A helical minibinder against a Verrucomicrobiota response regulatory domain

The target, from a Verrucomicrobiota response regulatory domain-containing protein: MNILLVEDHQDTQRVLSTLLKHSGHQILVASNYLQALRLLVRTQPEVLLCDLGLPDGDGLDLVAKAKMQRPGIKTIAVTGRASDEEREIGLKAGFDHYVTKPLDFQALRALLAADK

The starting binder, a minibinder of 76 residues: MKKLSKEEEKQDKVIKALLIEFKRLEYEFPDDSTAKNYFRIMEQLFKIYLETKDPKEKRELFETVKALFNLFEEAQ

Predicted structure:
Amino acid sequence: MNILLVEDHQDTQRVLSTLLKHSGHQILVASNYLQALRLLVRTQPEVLLCDLGLPDGDGLDLVAKAKMQRPGIKTIAVTGRASDEEREIGLKAGFDHYVTKPLDFQALRALLAADK
Amino acid sequence: MKKLSKEEEKQDKVIKALLIEFKRLEYEFPDDSTAKNYFRIMEQLFKIYLETKDPKEKRELFETVKALFNLFEEAQ
Repeated sequence: MNILLVEDHQDTQRVLSTLLKHSGHQILVASNYLQALRLLVRTQPEVLLCDLGLPDGDGLDLVAKAKMQRPGIKTIAVTGRASDEEREIGLKAGFDHYVTKPLDFQALRALLAADK
Repeated sequence: MKKLSKEEEKQDKVIKALLIEFKRLEYEFPDDSTAKNYFRIMEQLFKIYLETKDPKEKRELFETVKALFNLFEEAQ
């Protein structure tokens, strides 16, 4: 699948993109909100994998824009902590799934393979 | 060419030893799901690294292995 990965942490970015590419996905990487918005507008990713703690913008706003552009886009929030309250806020904002850091890559692969 | 340099052969041996060690750690860790996730990711990256033959790709994968170790240390 075509995945837009939005992650400002270089080590996380490198590990995730490497594993996802080896799993047969096509990865576009954005290190911040503005790069992510630009790639989202210029491409049609099938998956948005987005860190909520972006340095220059709001990941919740980005997921809303992604859903407007492509209502069937699969959106996965990534965060360092995921309380039940934070998970509920992300789901209300339009994220389909919510995954905590450090990322369980087996869980991520299952979410990517699941039918929407 | 297709053959690894002496340095790359040395790195391959280190990675193979680490793969064996991390497989044992995954087996021996009780119910710490966070640590098990890191060990599973490390195991997958080591396998990818050892299967990769292109020297440029192998160097990039080694940087990814180092990045994963940094993430693991930050989590401890």

The site comprised a target helix bearing D11, R14, V15, T18, L19 and H22, the preceding loop residue H9, and a neighboring stretch from P102 to R109. Binder helix 2 ran from target P102 past F105 to L19 and H22, while binder helix 3 lay along target H9 to T18. All structures and outcomes here come from computation rather than measurement.

Each trial placed substitutions in the reference, meaning the best binder so far, initially the starting design. Only an improvement replaced it.

Trial 1. R40K+E60N+T64L+E74D in the binder gave a far poorer predicted binder than the reference. Binder T64 had packed against target R14, V15 and T18 and hydrogen-bonded to T18, while binder E60 had formed a salt bridge with R14. Leucine lacks the hydroxyl and asparagine the charge, so either loss may have mattered, but the variant had no reliable pose in which to check.

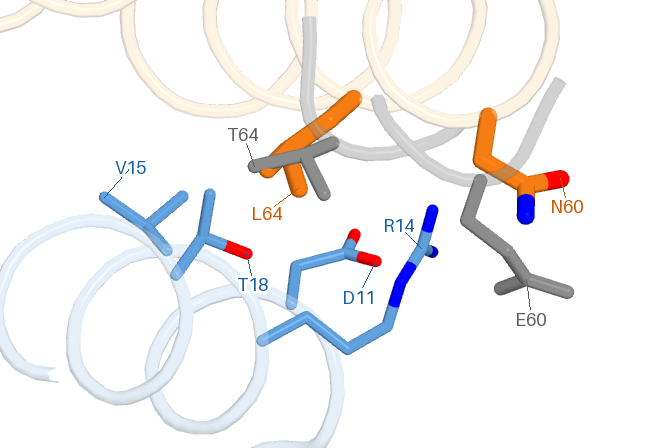
T64L and E60N near target R14, V15 and T18, with old side chains gray, new ones orange and target residues blue. These views use one predicted model apiece and draw its polar contacts as dashes; a bond that most other predictions lack is treated as absent in the text.

Trial 2. N37L+E63K likely made the binder tighter than the reference, according to the prediction. Position 37 on helix 2 still packed against target D104, now with a nonpolar side chain. K63 on helix 3 still lay against target R14, despite their like charges, and binder E60 gained a backbone hydrogen bond with R14. The benefit could not be assigned to either substitution, and both were carried forward.

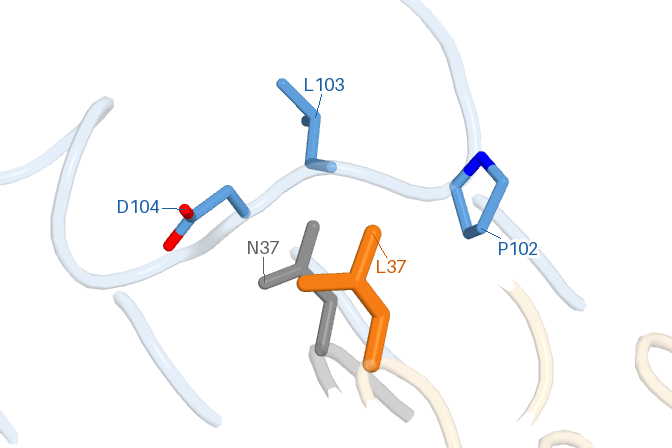
N37L beside target P102, L103 and D104.

Trial 3. As for Q44R+L45H+E60D+N70Q, the binder was predicted to end up binding much worse. No dependable pose emerged. Binder L45 had rested on target L19, where a polar histidine may have been a poor partner, and E60D shortened the side chain that paired with target R14. Binder Q44 and N70 had made only glancing contacts.

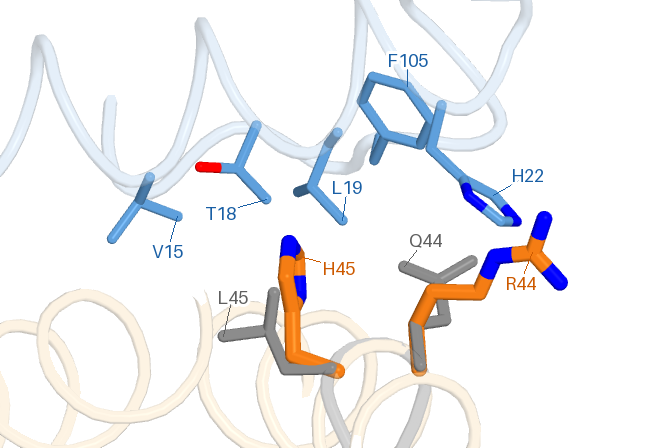
L45H and Q44R near target L19 and F105, overlaid on the reference pose.

Trial 4. Predicted affinity after A67P+N70M was sharply reduced. Binder A67 had sat against target D11 and R14, with N70 just brushing D11. Proline lacks the amide hydrogen that a helix needs, so distortion of helix 3 was a plausible cause, although the variant could not be placed with confidence.

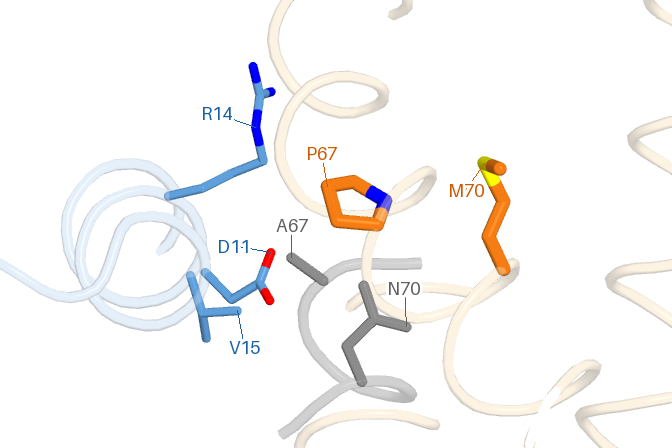
A67P and N70M near target D11 and R14, overlaid on the reference pose.

Trial 5. E60D+K63W+A67H+E74H greatly weakened predicted binding. Binder D60 kept the salt bridge to target R14, H67 added a hydrogen bond to target D11, and T64 gained one to R14. However, binder W63 only grazed R14, and H74 lost the hydrogen bond that glutamate had made to target H9. The new bonds apparently did not compensate for the other changes.

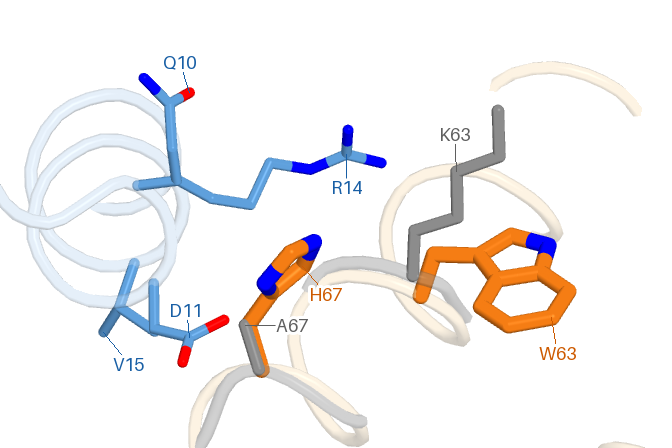
A67H and K63W beside target D11 and R14.

Trial 6. E51D+L71T, placed in the reference, seemed unfavorable to predicted binding. Binder position 51 made no lasting contact in either form. L71 on helix 3 had reached both target D11 and V15, whereas the shorter threonine reached only D11. The lost hydrophobic contact was the likelier explanation.

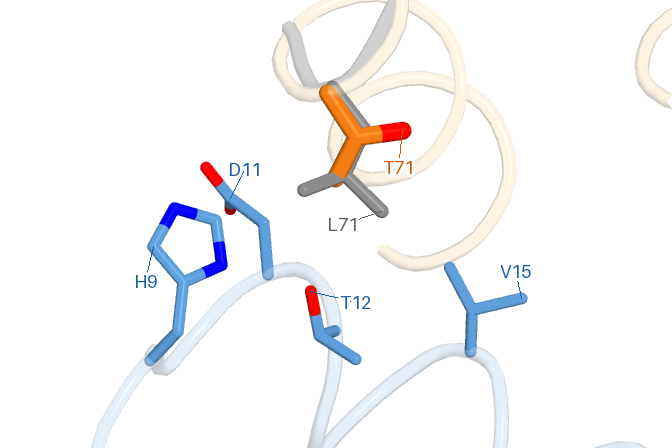
L71T beside target D11 and V15.

Trial 7. L37I+I41V in the binder gave a design predicted to be on par with the reference. Binder position 37 traded packing on target D104 for packing on P102. Position 41 lost a faint contact with target L103 and still skimmed V15 and L19. This part of helix 2 appeared to tolerate modest changes in aliphatic shape. The reference stood.

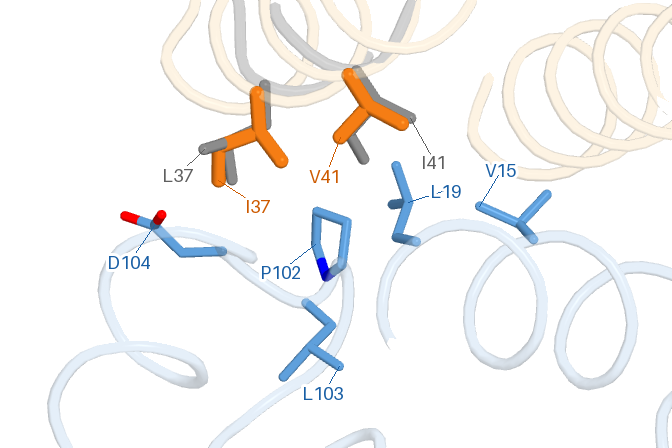
L37I and I41V near target V15, L19, P102 and D104.

Trial 8. K63L+T64W was predicted to make the binder far looser than the reference. Both binder positions had touched target R14, and T64 had also fitted against V15 and T18. Tryptophan probably overfilled that space and could not mimic the threonine hydroxyl, though no trustworthy pose was available to show it.

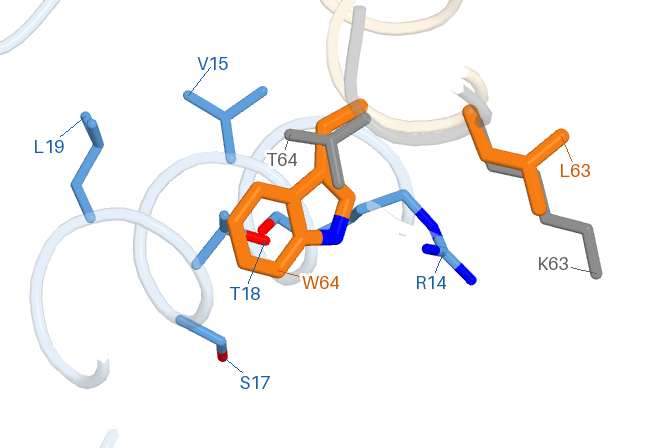
T64W and K63L near target R14, V15 and T18, overlaid on the reference pose.

Trial 9. With L45M+E51Y, the binder ended up binding worse in the prediction. Binder M45 kept the contact with target L19 and extended to T18, Q44 settled against L19, and position 51 still made no stable contact. Packing had grown, so the contacts did not explain the decline.

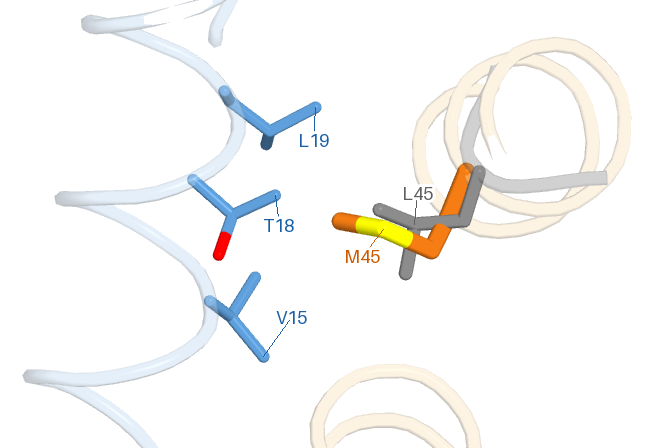
L45M beside target V15, T18 and L19.

Trial 10. Computed affinity after I48M+A67R+N70D+E74Q fell steeply, and no convincing pose remained. Binder I48 had packed on target H22, and E74 had hydrogen-bonded to target H9. On the earlier geometry, A67R would have put a long cation beside target R14 and N70D an acid beside target D11, suggesting crowding or repulsion.

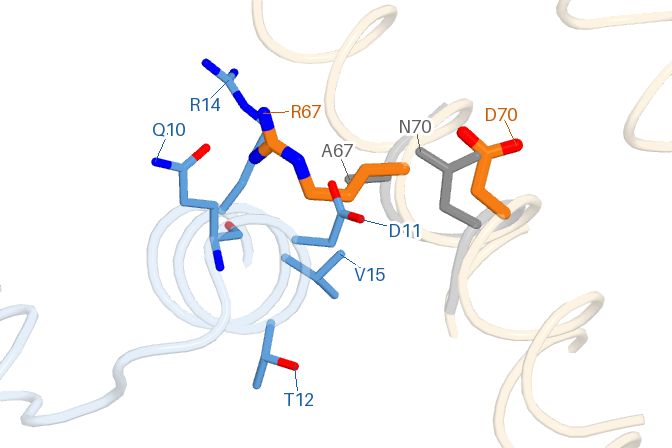
A67R and N70D near target D11 and R14, overlaid on the reference pose.

Trial 11. E60R+K63Y+T64V+L68M severely weakened modelled binding. All four sat on helix 3, facing target R14, V15 or T18. E60R reversed the charge of the salt-bridge partner of R14, and T64V kept threonine's shape while removing its hydroxyl. Either could have contributed, but the pose was too uncertain to tell.

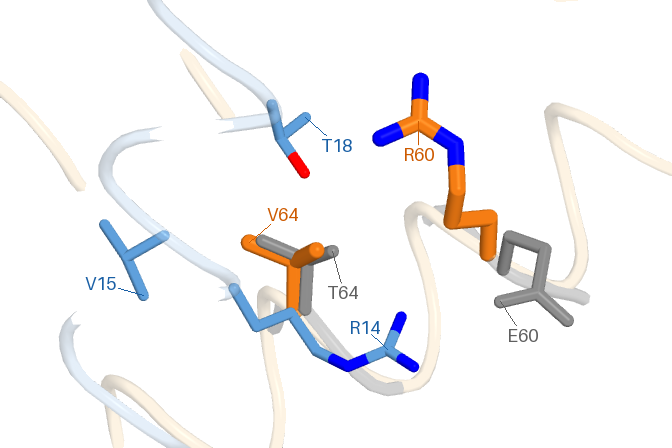
T64V and E60R near target R14 and T18, overlaid on the reference pose.

Trial 12. Y38F+L71E appeared highly unfavorable to predicted binding and left no well-defined pose. Y38F preserved the ring that had packed on target P102. L71E was more drastic, placing an acid where leucine had covered target V15 and the acidic D11, and was therefore the stronger suspect.

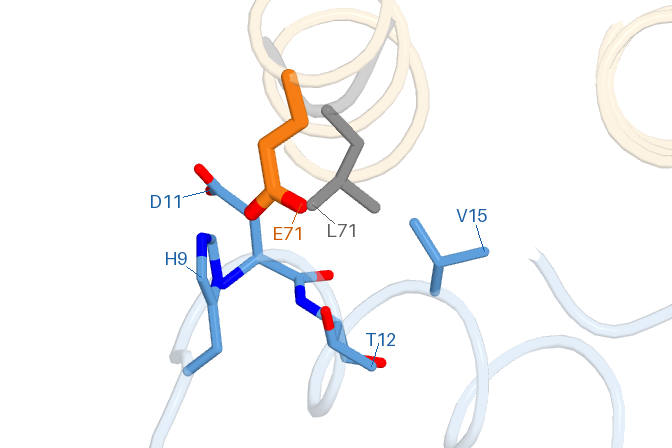
L71E near target D11 and V15, overlaid on the reference pose.

Trial 13. Y27E+N70R in the binder gave a better predicted binder than the reference. Position 27 on helix 1 made no persistent target contact before or after. On helix 3, N70 had scarcely reached target D11, whereas the longer, positive R70 packed against it and formed a salt bridge. That pairing was the likely source of the gain, though it was not tested alone. Both substitutions were carried forward.

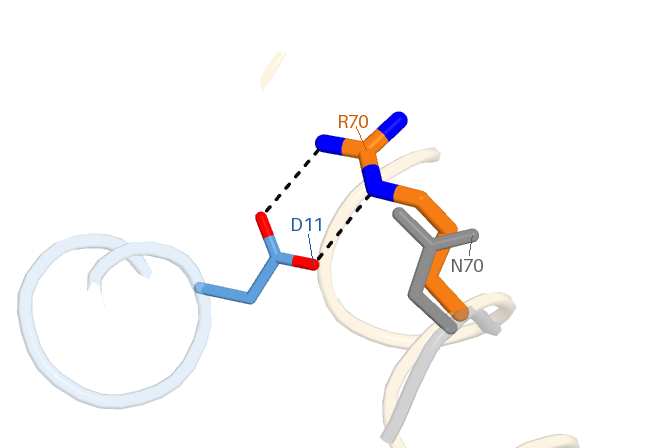
N70R beside target D11.

Trial 14. I41R+L45K+L68F+R70L was expected to make the binder much looser than the reference. The variant had no credible pose. Binder I41 and L45 had both packed on target L19, a nonpolar surface ill suited to two cations. L68F added bulk over target V15, and R70L removed the charge that paired with target D11.

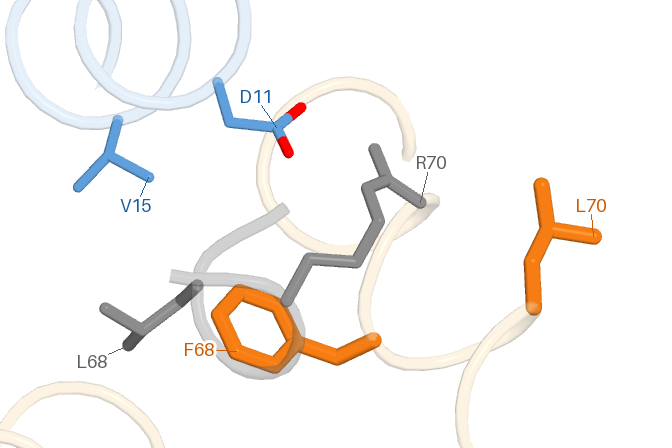
L68F and R70L near target D11 and V15, overlaid on the reference pose.

Trial 15. As for R40D+Q44R+L61V+L68A, the binder was predicted to end up binding better. Binder R44 packed on target L19 and F105, which glutamine had only grazed, despite lying near the like-charged target R109. Binder D40 came to brush target F105 and Q106, and V61 brushed H22 instead of T18. A68 retreated from target V15, while binder L45 gained packing on T18. Smaller side chains may have let the helices settle differently. Q44R had also appeared in trial 3, so its effect evidently depended on, or was outweighed by, its companions. All four were carried forward.

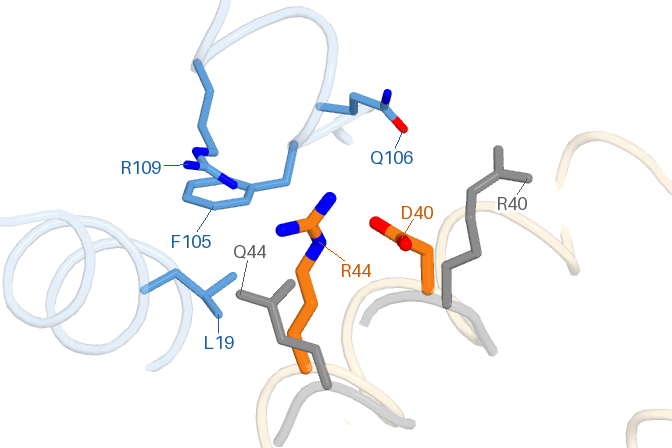
Q44R and R40D near target L19, F105, Q106 and R109.

Trial 16. Predicted affinity after T64E+L71Q was greatly reduced. Both substitutions put longer polar groups at helix 3 positions that had packed on target V15, and T64E also replaced the hydrogen-bond partner of target T18. Poorer coverage of V15 was a reasonable inference, but no secure pose supported it.

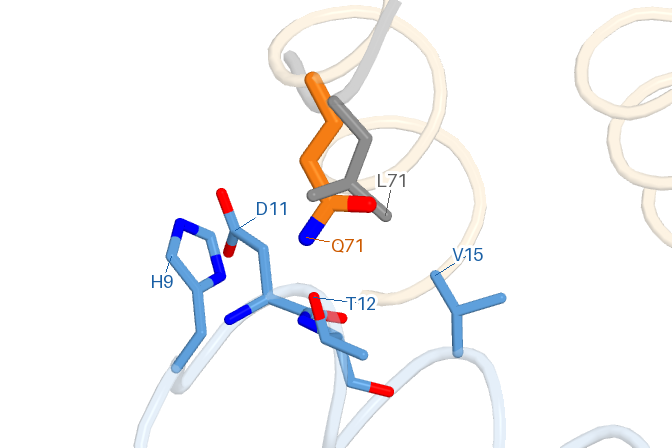
L71Q near target D11 and V15, overlaid on the reference pose.

Trial 17. I48Q+K63W markedly weakened computed binding, leaving the pose unresolved. Binder I48 had offered a nonpolar surface to target H22, and K63 had lain along target R14. Tryptophan had made little contact with R14 in trial 5, so either substitution could have cost packing.

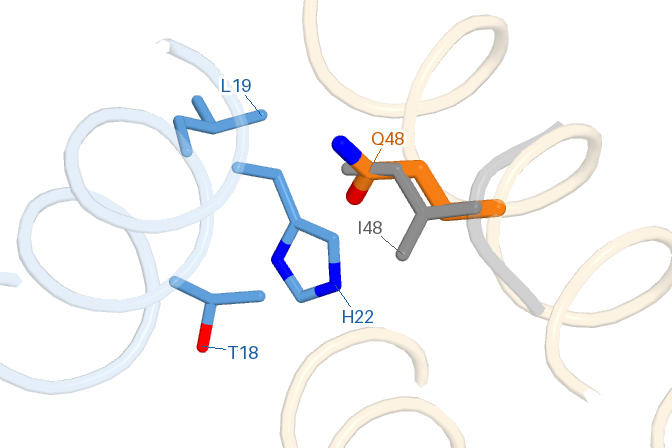
I48Q near target T18, L19 and H22, overlaid on the reference pose.

Trial 18. R44D+A67K+R70Q+L71K, placed in the reference, seemed strongly unfavorable to predicted binding. Binder D44 hardly reached target L19 and F105. K67 still packed on target D11, Q70 lost it, and K71 took over the salt bridge but gave up target V15. Elsewhere, binder I48 gained packing on target T18 and L19, and E51 a hydrogen bond to H22, while binder T34 left P102 and K63 left R14. A relocated salt bridge apparently could not offset the lost packing.

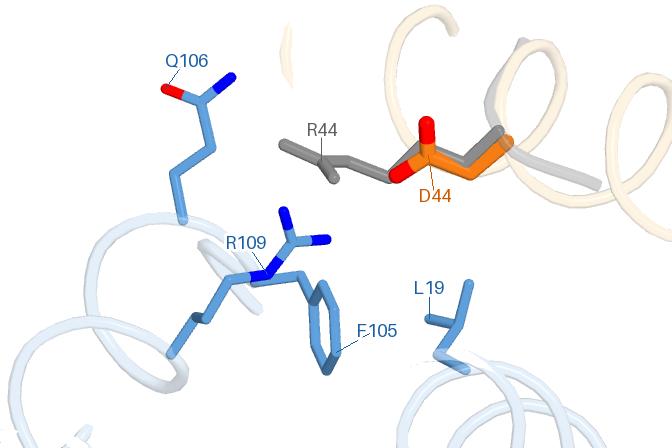
R44D near target L19, F105 and R109.

Trial 19. L37F+E57D in the binder gave a design expected to bind about as well as the reference. Binder F37 packed on target P102 and D104, as leucine did in this reference, and position 57 made no stable contact in either form. Binder I41 gained packing on target V15, without evident benefit. Neither substitution was kept.

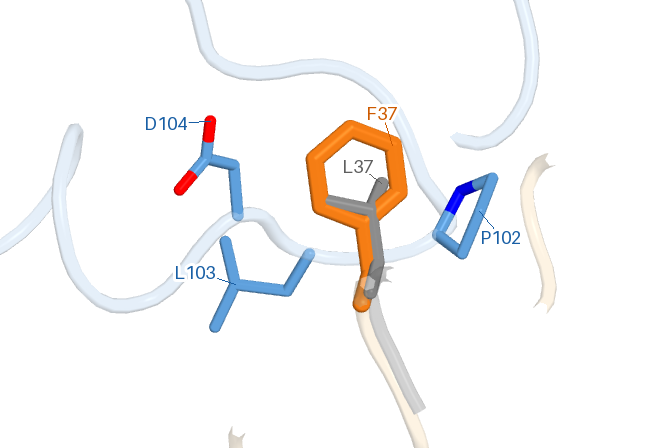
L37F beside target P102, L103 and D104.

The best design was the reference from trial 15, carrying Y27E+L37 in place of asparagine+R40D+Q44R+L61V+E63K+L68A+N70R. It had a confidently modelled interface and was predicted to bind far better than the start.

Its sequence: MKKLSKEEEKQDKVIKALLIEFKRLEEEFPDDSTAKLYFDIMERLFKIYLETKDPKEKREVFKTVKAAFRLFEEAQ

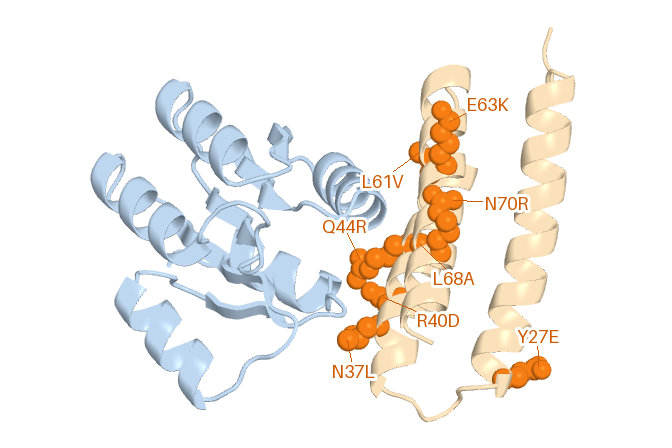
The final complex, with the target pale blue, the binder pale orange and side chains that differ from the start as orange spheres.

No substitution was tested alone, so the preferences of this target remained inferences. On binder helix 3, the predictions favored threonine at 64 against target R14, V15 and T18, alanine at 67, and leucine at 71 reaching V15. Around these they favored complementary polar groups: E60 with target R14, R70 with target D11 and E74 with target H9. K63 packed on R14 despite its charge, and alanine sufficed at 68.

On binder helix 2, they favored T34 and Y38 on target P102, a hydrophobic residue at 37, aliphatic residues at 41 and 45 over target L19, and I48 on target H22. At 44, a long side chain reaching target L19 and F105 appeared to matter more than its charge.

The predictions argued against replacing T64, placing proline or large residues at 67, putting polar or charged groups at 45 or 71, and giving up the salt bridges to target D11 and R14. Extra contacts alone did not ensure better predicted binding.